Engineer: The target is bacterial NADH-quinone oxidoreductase subunit C: MSLELNDTLQTLVDGLTENFSDKLIEVYQSSGDTFVRVEADSILEISKYLKKKQHFVFLCDVFGNDRYTSDERFEVVYNLMNLRTQTRVFIKVRVEEENPTLESVSSVWKAAGWNEREVYDMFGVRFENHPDLRRIFMPEDFEYFPMRKEFPLLGIPGSIELPNTTPDTE

The starting nanobody is: EVQLVESGGGLVQAGGSLRLSCVASGIISLLLYMAWYRQPPGNERDWVATIRVKRTEYADSVKGRFTVSRDNAKNTLYLQMNSLEPEDTATYYCWDKGYDIWGQGTLVTVSS

A model of the two together, with the target as the first chain:
């Protein structure tokens, strides 16, 4: 079996192979989409490269995934598009549960500012050098991250009442 | 569905050589980060060598004697082992970081 990469994706993979060879972990396809997993510490560098040299100028989304594993528990996925060729790629990184931290890419795509806040709010992944990293859906002092697998649902007073779930201080 | 299968293990005298293979099957990805580990009898699994796109790294105990390589056309990872010593006796496993999967292992026995 082999990857089916269009010209844009082949150029992207070749460029990443040449310029970031020690940061690539895997390239795969699933359901017609192409995914590239890279080292977490390279996300800002690679994002700059993708925008400036490969023309992925549109950030469609940033979202999180709780793998619920002892190592590399949280996964963050960047959905990018080269608008000229209408080509999509997903860039993935993984971080450890103990200190789940990434460099913000909001300096590359301003749309990342809101998406990174959503990931922080739901999973607790922190984004260094983010201009305004604070919660969106949960109260600022909310102690939990609702999209983590261990987050309790129903049966704990005040814990699940989205969007007004605030610890009861009354 | 994705599998790694090691082969090439066996009995060899000290000073000898062996070449291990790890064949990947059921793959629709590029395998860009792979490694060899070994488990000596009665001990834990120890790292041996890593291969990335353009880099290889080796445990100090095998530097200069072992060489890791890859044939992407065959989806095969190799470990060339030269100047084998009795302490190299172990079950050798290949591992892929992307899939986080292990092969079944191949036994290497180095006799004195």
């Amino acid at each position: 079996m082999s990857l089916e990469l269009n010209d844009t994706l082949q150029t992207l993979v070749d460029g990443l192979t040449e310029n970031f060879s020690d940061k690539l972990i895997e390239v795969y396809q699933s359901s017609g989409d192409t995914f590239v997993r890279v080292e977490a510490d390279s996300i800002l560098e690679i994002s700059k490269y993708l925008k400036k040299k490969q023309h992925f100028v549109f950030l469609c989304d940033v979202f999180g995934n709780d793998r619920y594993t002892s190592d590399e528990r949280f996964e963050v996925v960047y959905n990018l598009m080269n608008l000229r060729t209408q080509t999509r790629v997903f860039i993935k990184v993984r971080v450890e549960e103990e200190n789940p931290t990434l460099e913000s890419v909001s300096s590359v795509w301003k749309a990342a500012g809101w998406n990174e806040r959503e990931v922080y709010d739901m999973f607790g992944v922190r984004f260094e050098n983010h201009p305004d990293l604070r919660r969106i859906f949960m109260p600022e002092d909310f102690e939990y991250f609702p999209m983590r697998k261990e987050f309790p649902l129903l049966g704990i007073p005040g814990s699940i009442e989205l969007p007004n779930t605030t610890p009861d201080t009354e | 569905e994705v599998q790694l299968v090691e082969s090439g293990g066996g009995l060899v005298q000290a000073g000898g050589s062996l070449r291990l293979s790890c064949v990947a099957s059921g793959i629709i990805s590029l395998l860009l980060y792979m490694a060899w580990y070994r488990q000596p009898p009665g001990n834990e699994r120890d790292w041996v060598a890593t291969i990335r796109v353009k880099r290889t790294e080796y445990a100090d105990s095998v530097k200069g004697r072992f060489t890791v390589s890859r044939d992407n056309a065959k989806n095969t990872l190799y470990l060339q082992m030269n100047s084998l010593e009795p302490e190299d006796t172990a079950t050798y496993y290949c591992w892929d970081k992307g899939y986080d999967i292990w092969g079944q292992g191949t036994l290497v026995t180095v006799s004195s």

Where does it sit?

Analyst: CDR1 lies along the target strand from Ile25 to Gln29, CDR2 meets the helical target residues Ser21 and Asp22, and CDR3 sits near target Arg37 and Glu72. Numbering is sequential along each chain, without an antibody scheme. All structures and binding effects here are computed, and none has been tested experimentally.

Engineer: What does asparagine in place of Ile28 do in CDR1?

Analyst: It is predicted to improve binding and becomes the baseline. Isoleucine rests against target Met1, whereas asparagine hydrogen-bonds to the backbone of target Gln29. A small polar side chain seems to suit this strand edge.

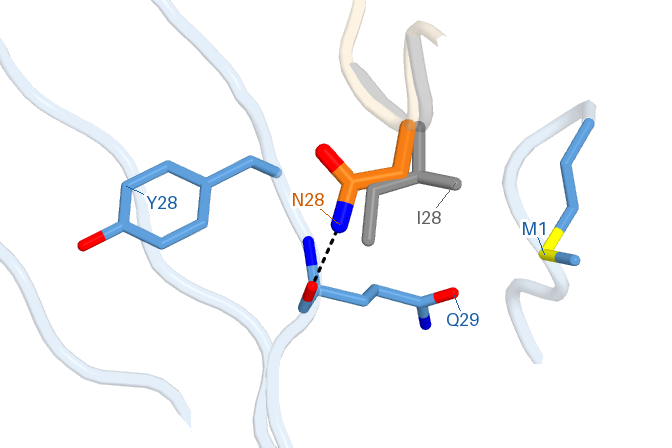
Asparagine (orange) replaces binder Ile28 (gray) near target Met1, Tyr28 and Gln29 (blue). Only one of the repeated predictions is pictured each time, with dashes for its possible hydrogen bonds; the description keeps to bonds found in a majority of the models.

Engineer: And valine in place of Leu30, in the same loop?

Analyst: That mutant scores below the baseline. The backbone hydrogen bond with target Val27 survives, but packing shifts from Val27 to target Leu3. The shorter side chain probably fills the space less well.

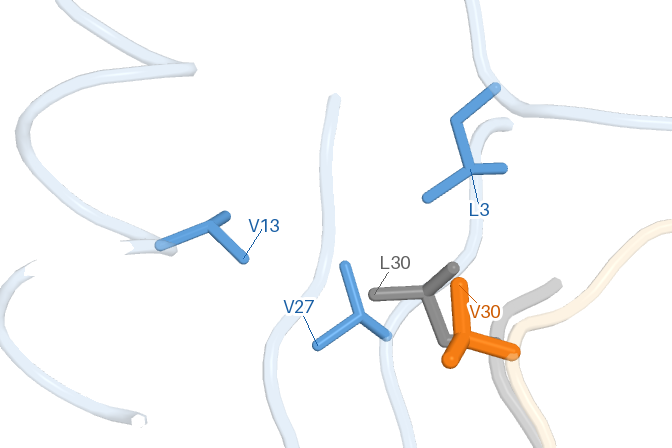
Valine replaces binder Leu30 near target Leu3, Val13 and Val27.

Engineer: What about tryptophan in place of Asp100 in CDR3?

Analyst: Predicted affinity decreases. Aspartate only grazes target Arg67, while tryptophan lies against target Asp71 and Glu72. Despite added contacts elsewhere, binder Asp96 comes close to the like-charged target Glu26 and binder Asn28 loses its hydrogen bond, which may outweigh the gains.

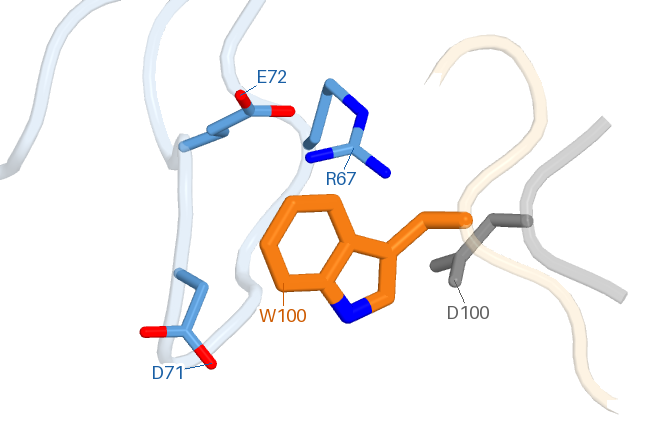
Tryptophan replaces binder Asp100 near target Arg67, Asp71 and Glu72.

Engineer: Aspartate in place of Gly98, also in CDR3?

Analyst: Predicted binding is about the same, so the baseline stays. Glycine brushes the target, and aspartate finds no lasting partner. Binder Arg52 loses its hydrogen bonds to the target backbone while binder Val53 and Lys54 gain packing against target Thr17, so the shifts may cancel.

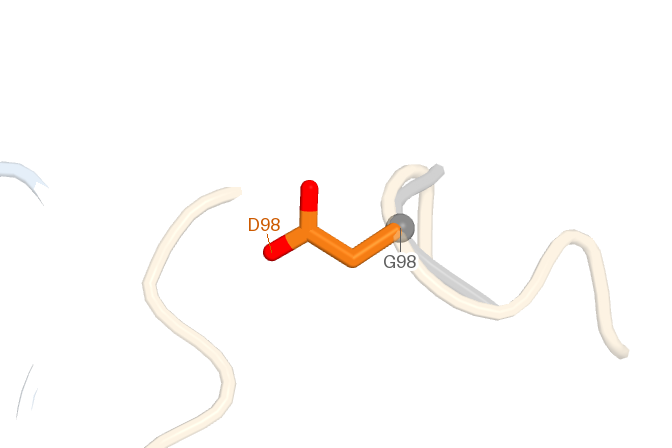
Aspartate replaces binder Gly98, with the old binder laid onto the new pose.

Engineer: How does tyrosine in place of Lys97 fare?

Analyst: It scores far below the baseline. This CDR3 lysine packs against target Ile25, forms a salt bridge with target Glu72, and hydrogen-bonds through its backbone to target Arg37. The mutant cannot be placed reliably, so blaming the lost charge is an inference.

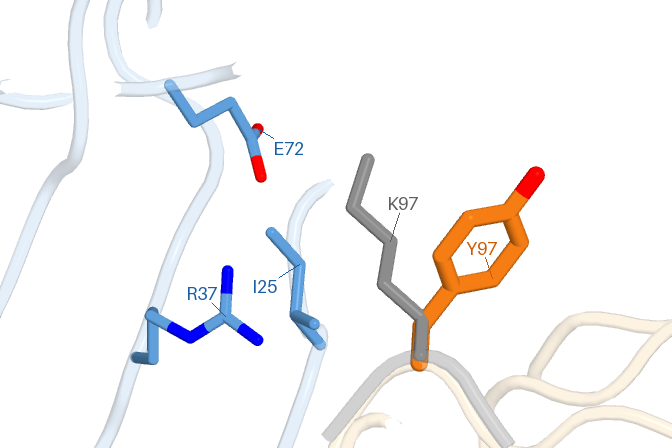
Tyrosine replaces binder Lys97, laid onto the baseline pose near target Ile25, Arg37 and Glu72.

Engineer: Back in CDR1, leucine in place of Ser29?

Analyst: The mutation is computed to be unfavorable. Serine sits against target Tyr28, while leucine only skims that ring and target Leu3 and Val27. Binder Asn28 also loses its hydrogen bond, suggesting that the loop seats less well.

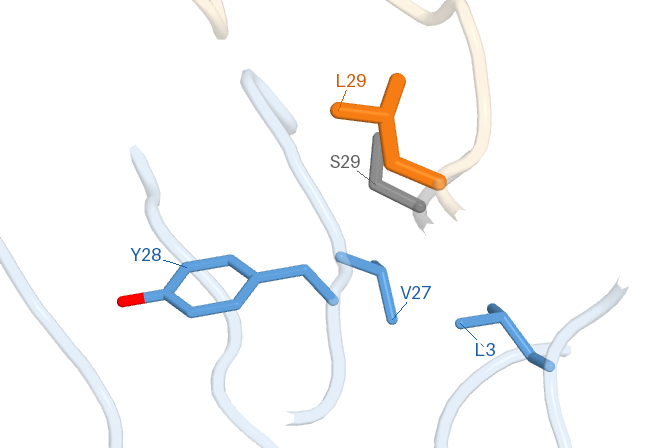
Leucine replaces binder Ser29 near target Leu3, Val27 and Tyr28.

Engineer: What happens with histidine in place of Arg52 in CDR2?

Analyst: It is predicted to destabilize the complex severely. Arginine hydrogen-bonds to the backbone of target Asp22 and Leu24 and forms a salt bridge with target Glu39. The mutant has no dependable pose, but histidine, shorter and mostly neutral, is unlikely to span those partners.

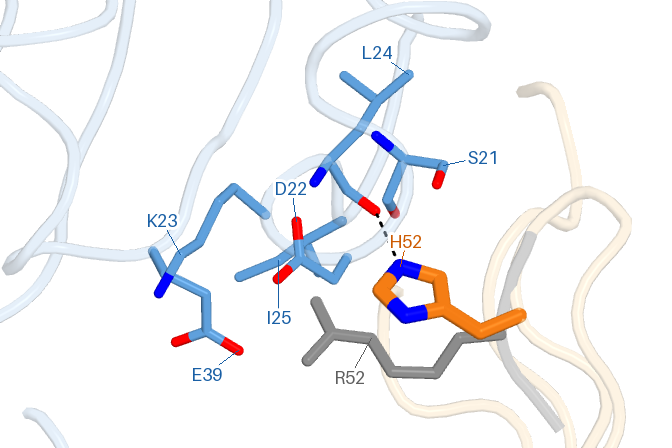
Histidine replaces binder Arg52 near target Asp22, Leu24 and Glu39.

Engineer: And phenylalanine in place of Asn28?

Analyst: It scores below the baseline. A backbone-to-backbone hydrogen bond with target Gln29 takes over from the side-chain bond. The ring has no polar group to offer the strand, which may be the cost.

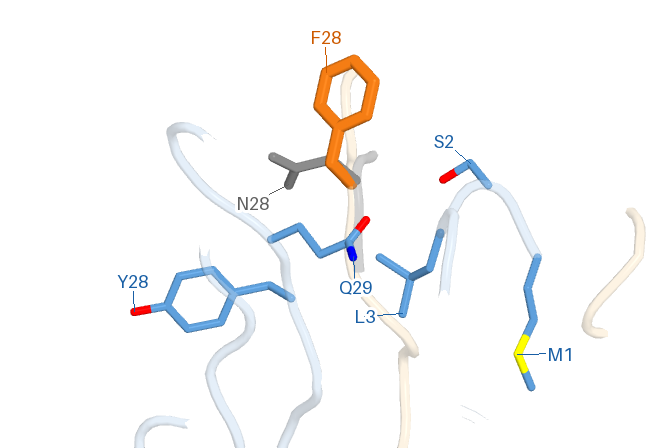
Phenylalanine replaces binder Asn28 near target Met1, Tyr28 and Gln29.

Engineer: Glutamine in place of Tyr33, in CDR1?

Analyst: Predicted affinity decreases sharply. Tyrosine packs against target Ile25, and with glutamine the binding geometry is uncertain. A flexible polar chain is presumably a poor substitute for a broad ring over that hydrophobic residue.

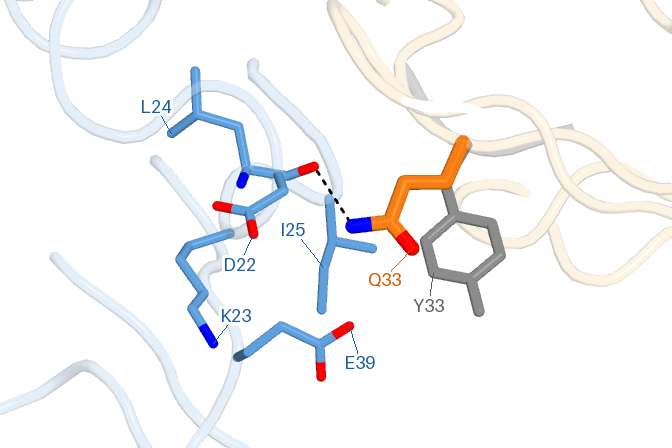
Glutamine replaces binder Tyr33 near target Leu24, Ile25 and Glu39.

Engineer: What does tyrosine in place of Lys54 do in CDR2?

Analyst: It is predicted to impair binding. Both side chains lean on target Ser21, so the contacts don't explain the difference. Losing a positive charge near target Glu18 is one possibility.

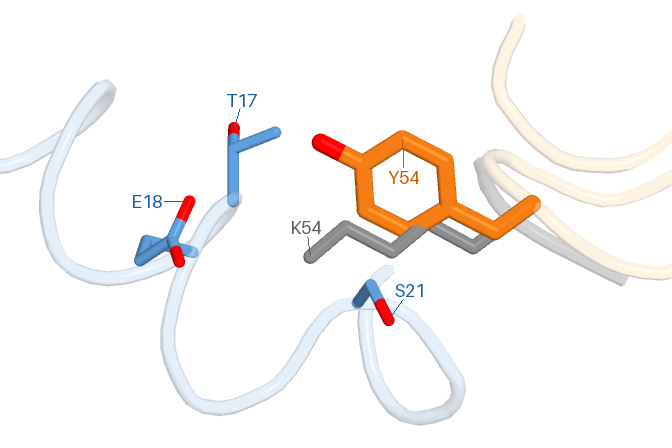
Tyrosine replaces binder Lys54 near target Thr17, Glu18 and Ser21.

Engineer: How about phenylalanine in place of Arg52?

Analyst: That is computed to be highly unfavorable, and no trustworthy pose emerges. Phenylalanine can supply neither arginine's hydrogen bonds to the target backbone nor its salt bridge with target Glu39. Together with histidine, it suggests that a ring cannot stand in for that network.

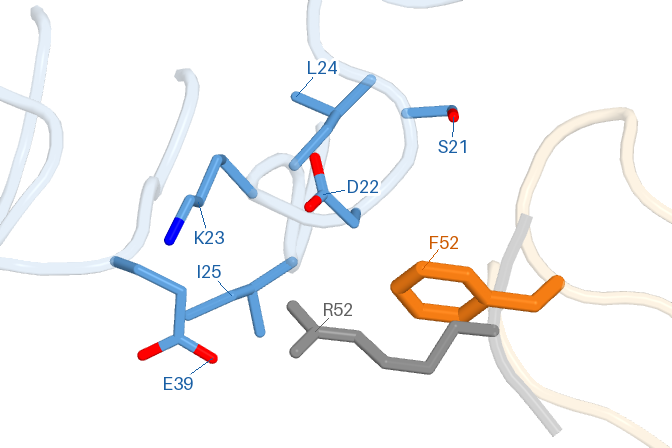
Phenylalanine replaces binder Arg52 near target Asp22, Leu24 and Glu39.

Engineer: Leucine in place of Asn28?

Analyst: Predicted affinity decreases. Leucine bonds to target Gln29 only through its backbone, and a new hydrogen bond from binder Ser29 to the backbone of target Val27 apparently does not compensate. Three hydrophobic residues now trail asparagine here, which points to its polar amide.

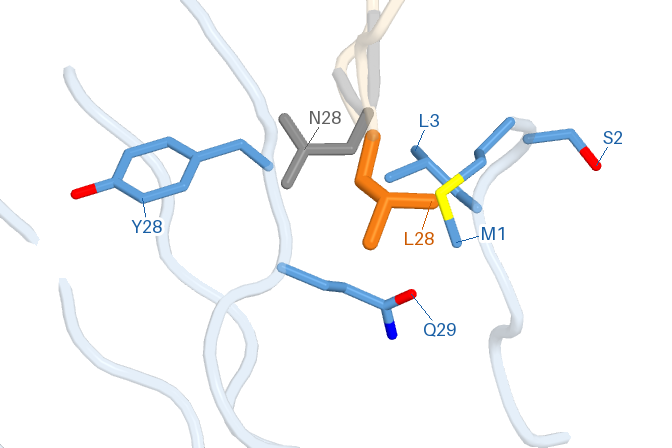
Leucine replaces binder Asn28 near target Met1, Tyr28 and Gln29.

Engineer: And glutamate in place of Asp100?

Analyst: This mutant scores above the baseline and replaces it, with Asn28 carried along. Where aspartate hardly reaches target Arg67, glutamate forms salt bridges with both Arg67 and target Arg94. The extra methylene probably supplies the reach, and the gain comes despite nearby target Glu72 and the loss of binder Asn28's hydrogen bond.

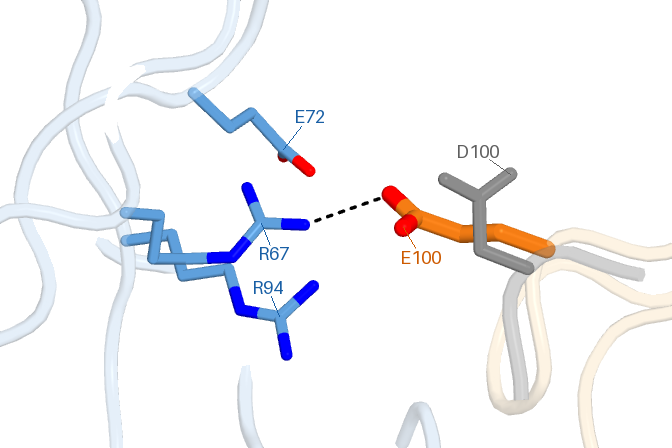
Glutamate replaces binder Asp100 near target Arg67, Glu72 and Arg94.

Engineer: What about histidine in place of Lys54?

Analyst: It is predicted to destabilize the complex. Packing against target Ser21 remains, but the hydrogen bond from this position's backbone to target Asp22 disappears. Histidine and tyrosine both lack lysine's flexible, charged tip, a plausible shared cause.

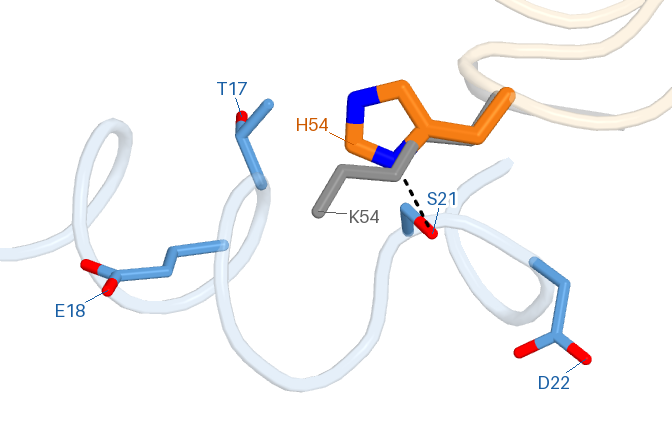
Histidine replaces binder Lys54 near target Glu18, Ser21 and Asp22.

Engineer: Histidine in place of Ser29?

Analyst: It scores about level with the baseline, so serine stays. Histidine keeps the packing against target Tyr28 and adds a hydrogen bond to target Glu26, while binder Arg52 loses its packing against target Asp22. An extra hydrogen bond need not bring a net gain.

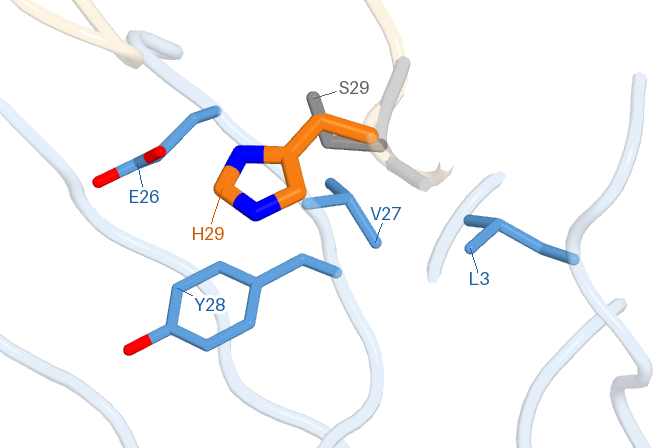
Histidine replaces binder Ser29 near target Glu26 and Tyr28.

Engineer: How does asparagine in place of Lys97 fare?

Analyst: It is predicted to impair binding greatly. Asparagine hydrogen-bonds to target Arg37 but gives up both the salt bridge with target Glu72 and the packing against target Ile25. Binder Asn28 bonds to target Gln29 again without making up the loss. As with tyrosine, lysine's combination of length and charge appears to be what is missing.

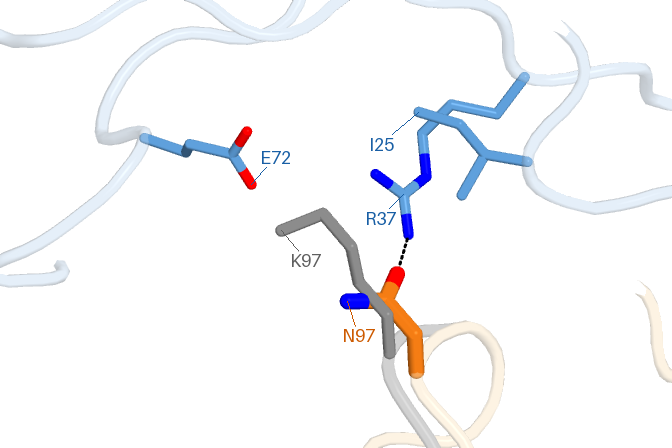
Asparagine replaces binder Lys97 near target Ile25, Arg37 and Glu72.

Engineer: And lysine in place of Tyr99, in CDR3?

Analyst: Predicted affinity increases, and this mutant becomes the baseline. Tyrosine has no consistent partner, whereas lysine forms a salt bridge with target Glu26. That pairing likely drives the gain, though binder Asn28 also recovers hydrogen bonding to target Gln29.

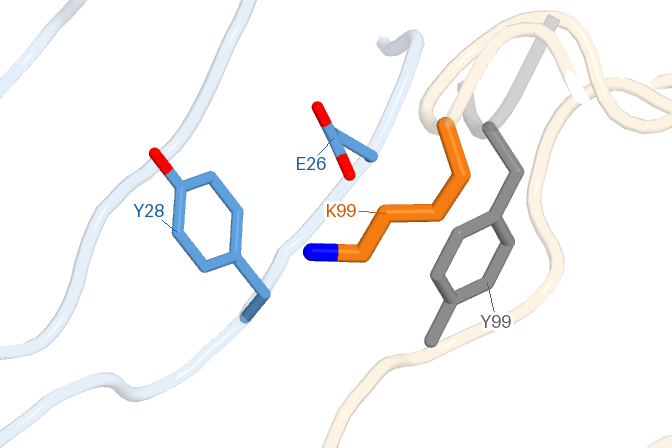
Lysine replaces binder Tyr99 near target Glu26 and Tyr28.

Engineer: Which design ranks highest overall?

Analyst: The one combining Asn28, Lys99 and Glu100, which scores far above the start and has a confidently predicted interface: EVQLVESGGGLVQAGGSLRLSCVASGINSLLLYMAWYRQPPGNERDWVATIRVKRTEYADSVKGRFTVSRDNAKNTLYLQMNSLEPEDTATYYCWDKGKEIWGQGTLVTVSS

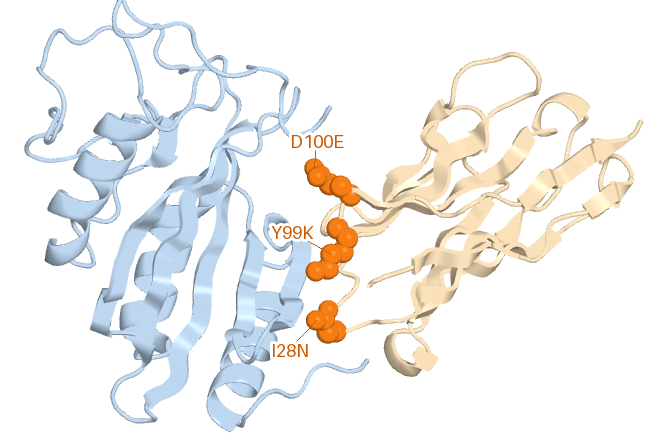
The final complex has the target in pale blue and the binder in pale orange, with side chains that differ from the start as orange spheres.

Engineer: So what does this target want from a binder?

Analyst: The predictions favor keeping three binder anchors, whose replacement costs the most. Arg52 offers a long, charged hydrogen-bond donor to target Glu39 and the nearby backbone. Tyr33 lays a ring on target Ile25, and Lys97 touches that same residue while reaching target Glu72.

Around them, the models prefer long side chains of complementary charge: binder Lys54 for target Glu18, binder Lys99 for target Glu26, and binder Glu100 for target Arg67 and Arg94. In CDR1, they favor a small amide at 28 and leucine over valine at 30, and they accept serine or histidine at 29.

They disfavor hydrophobic residues at binder position 28, leucine at 29, glutamine at 33, asparagine at 97, and the rings tried at 52, 54, 97 and 100. At this site, matching charge and reach is predicted to help more than adding bulk.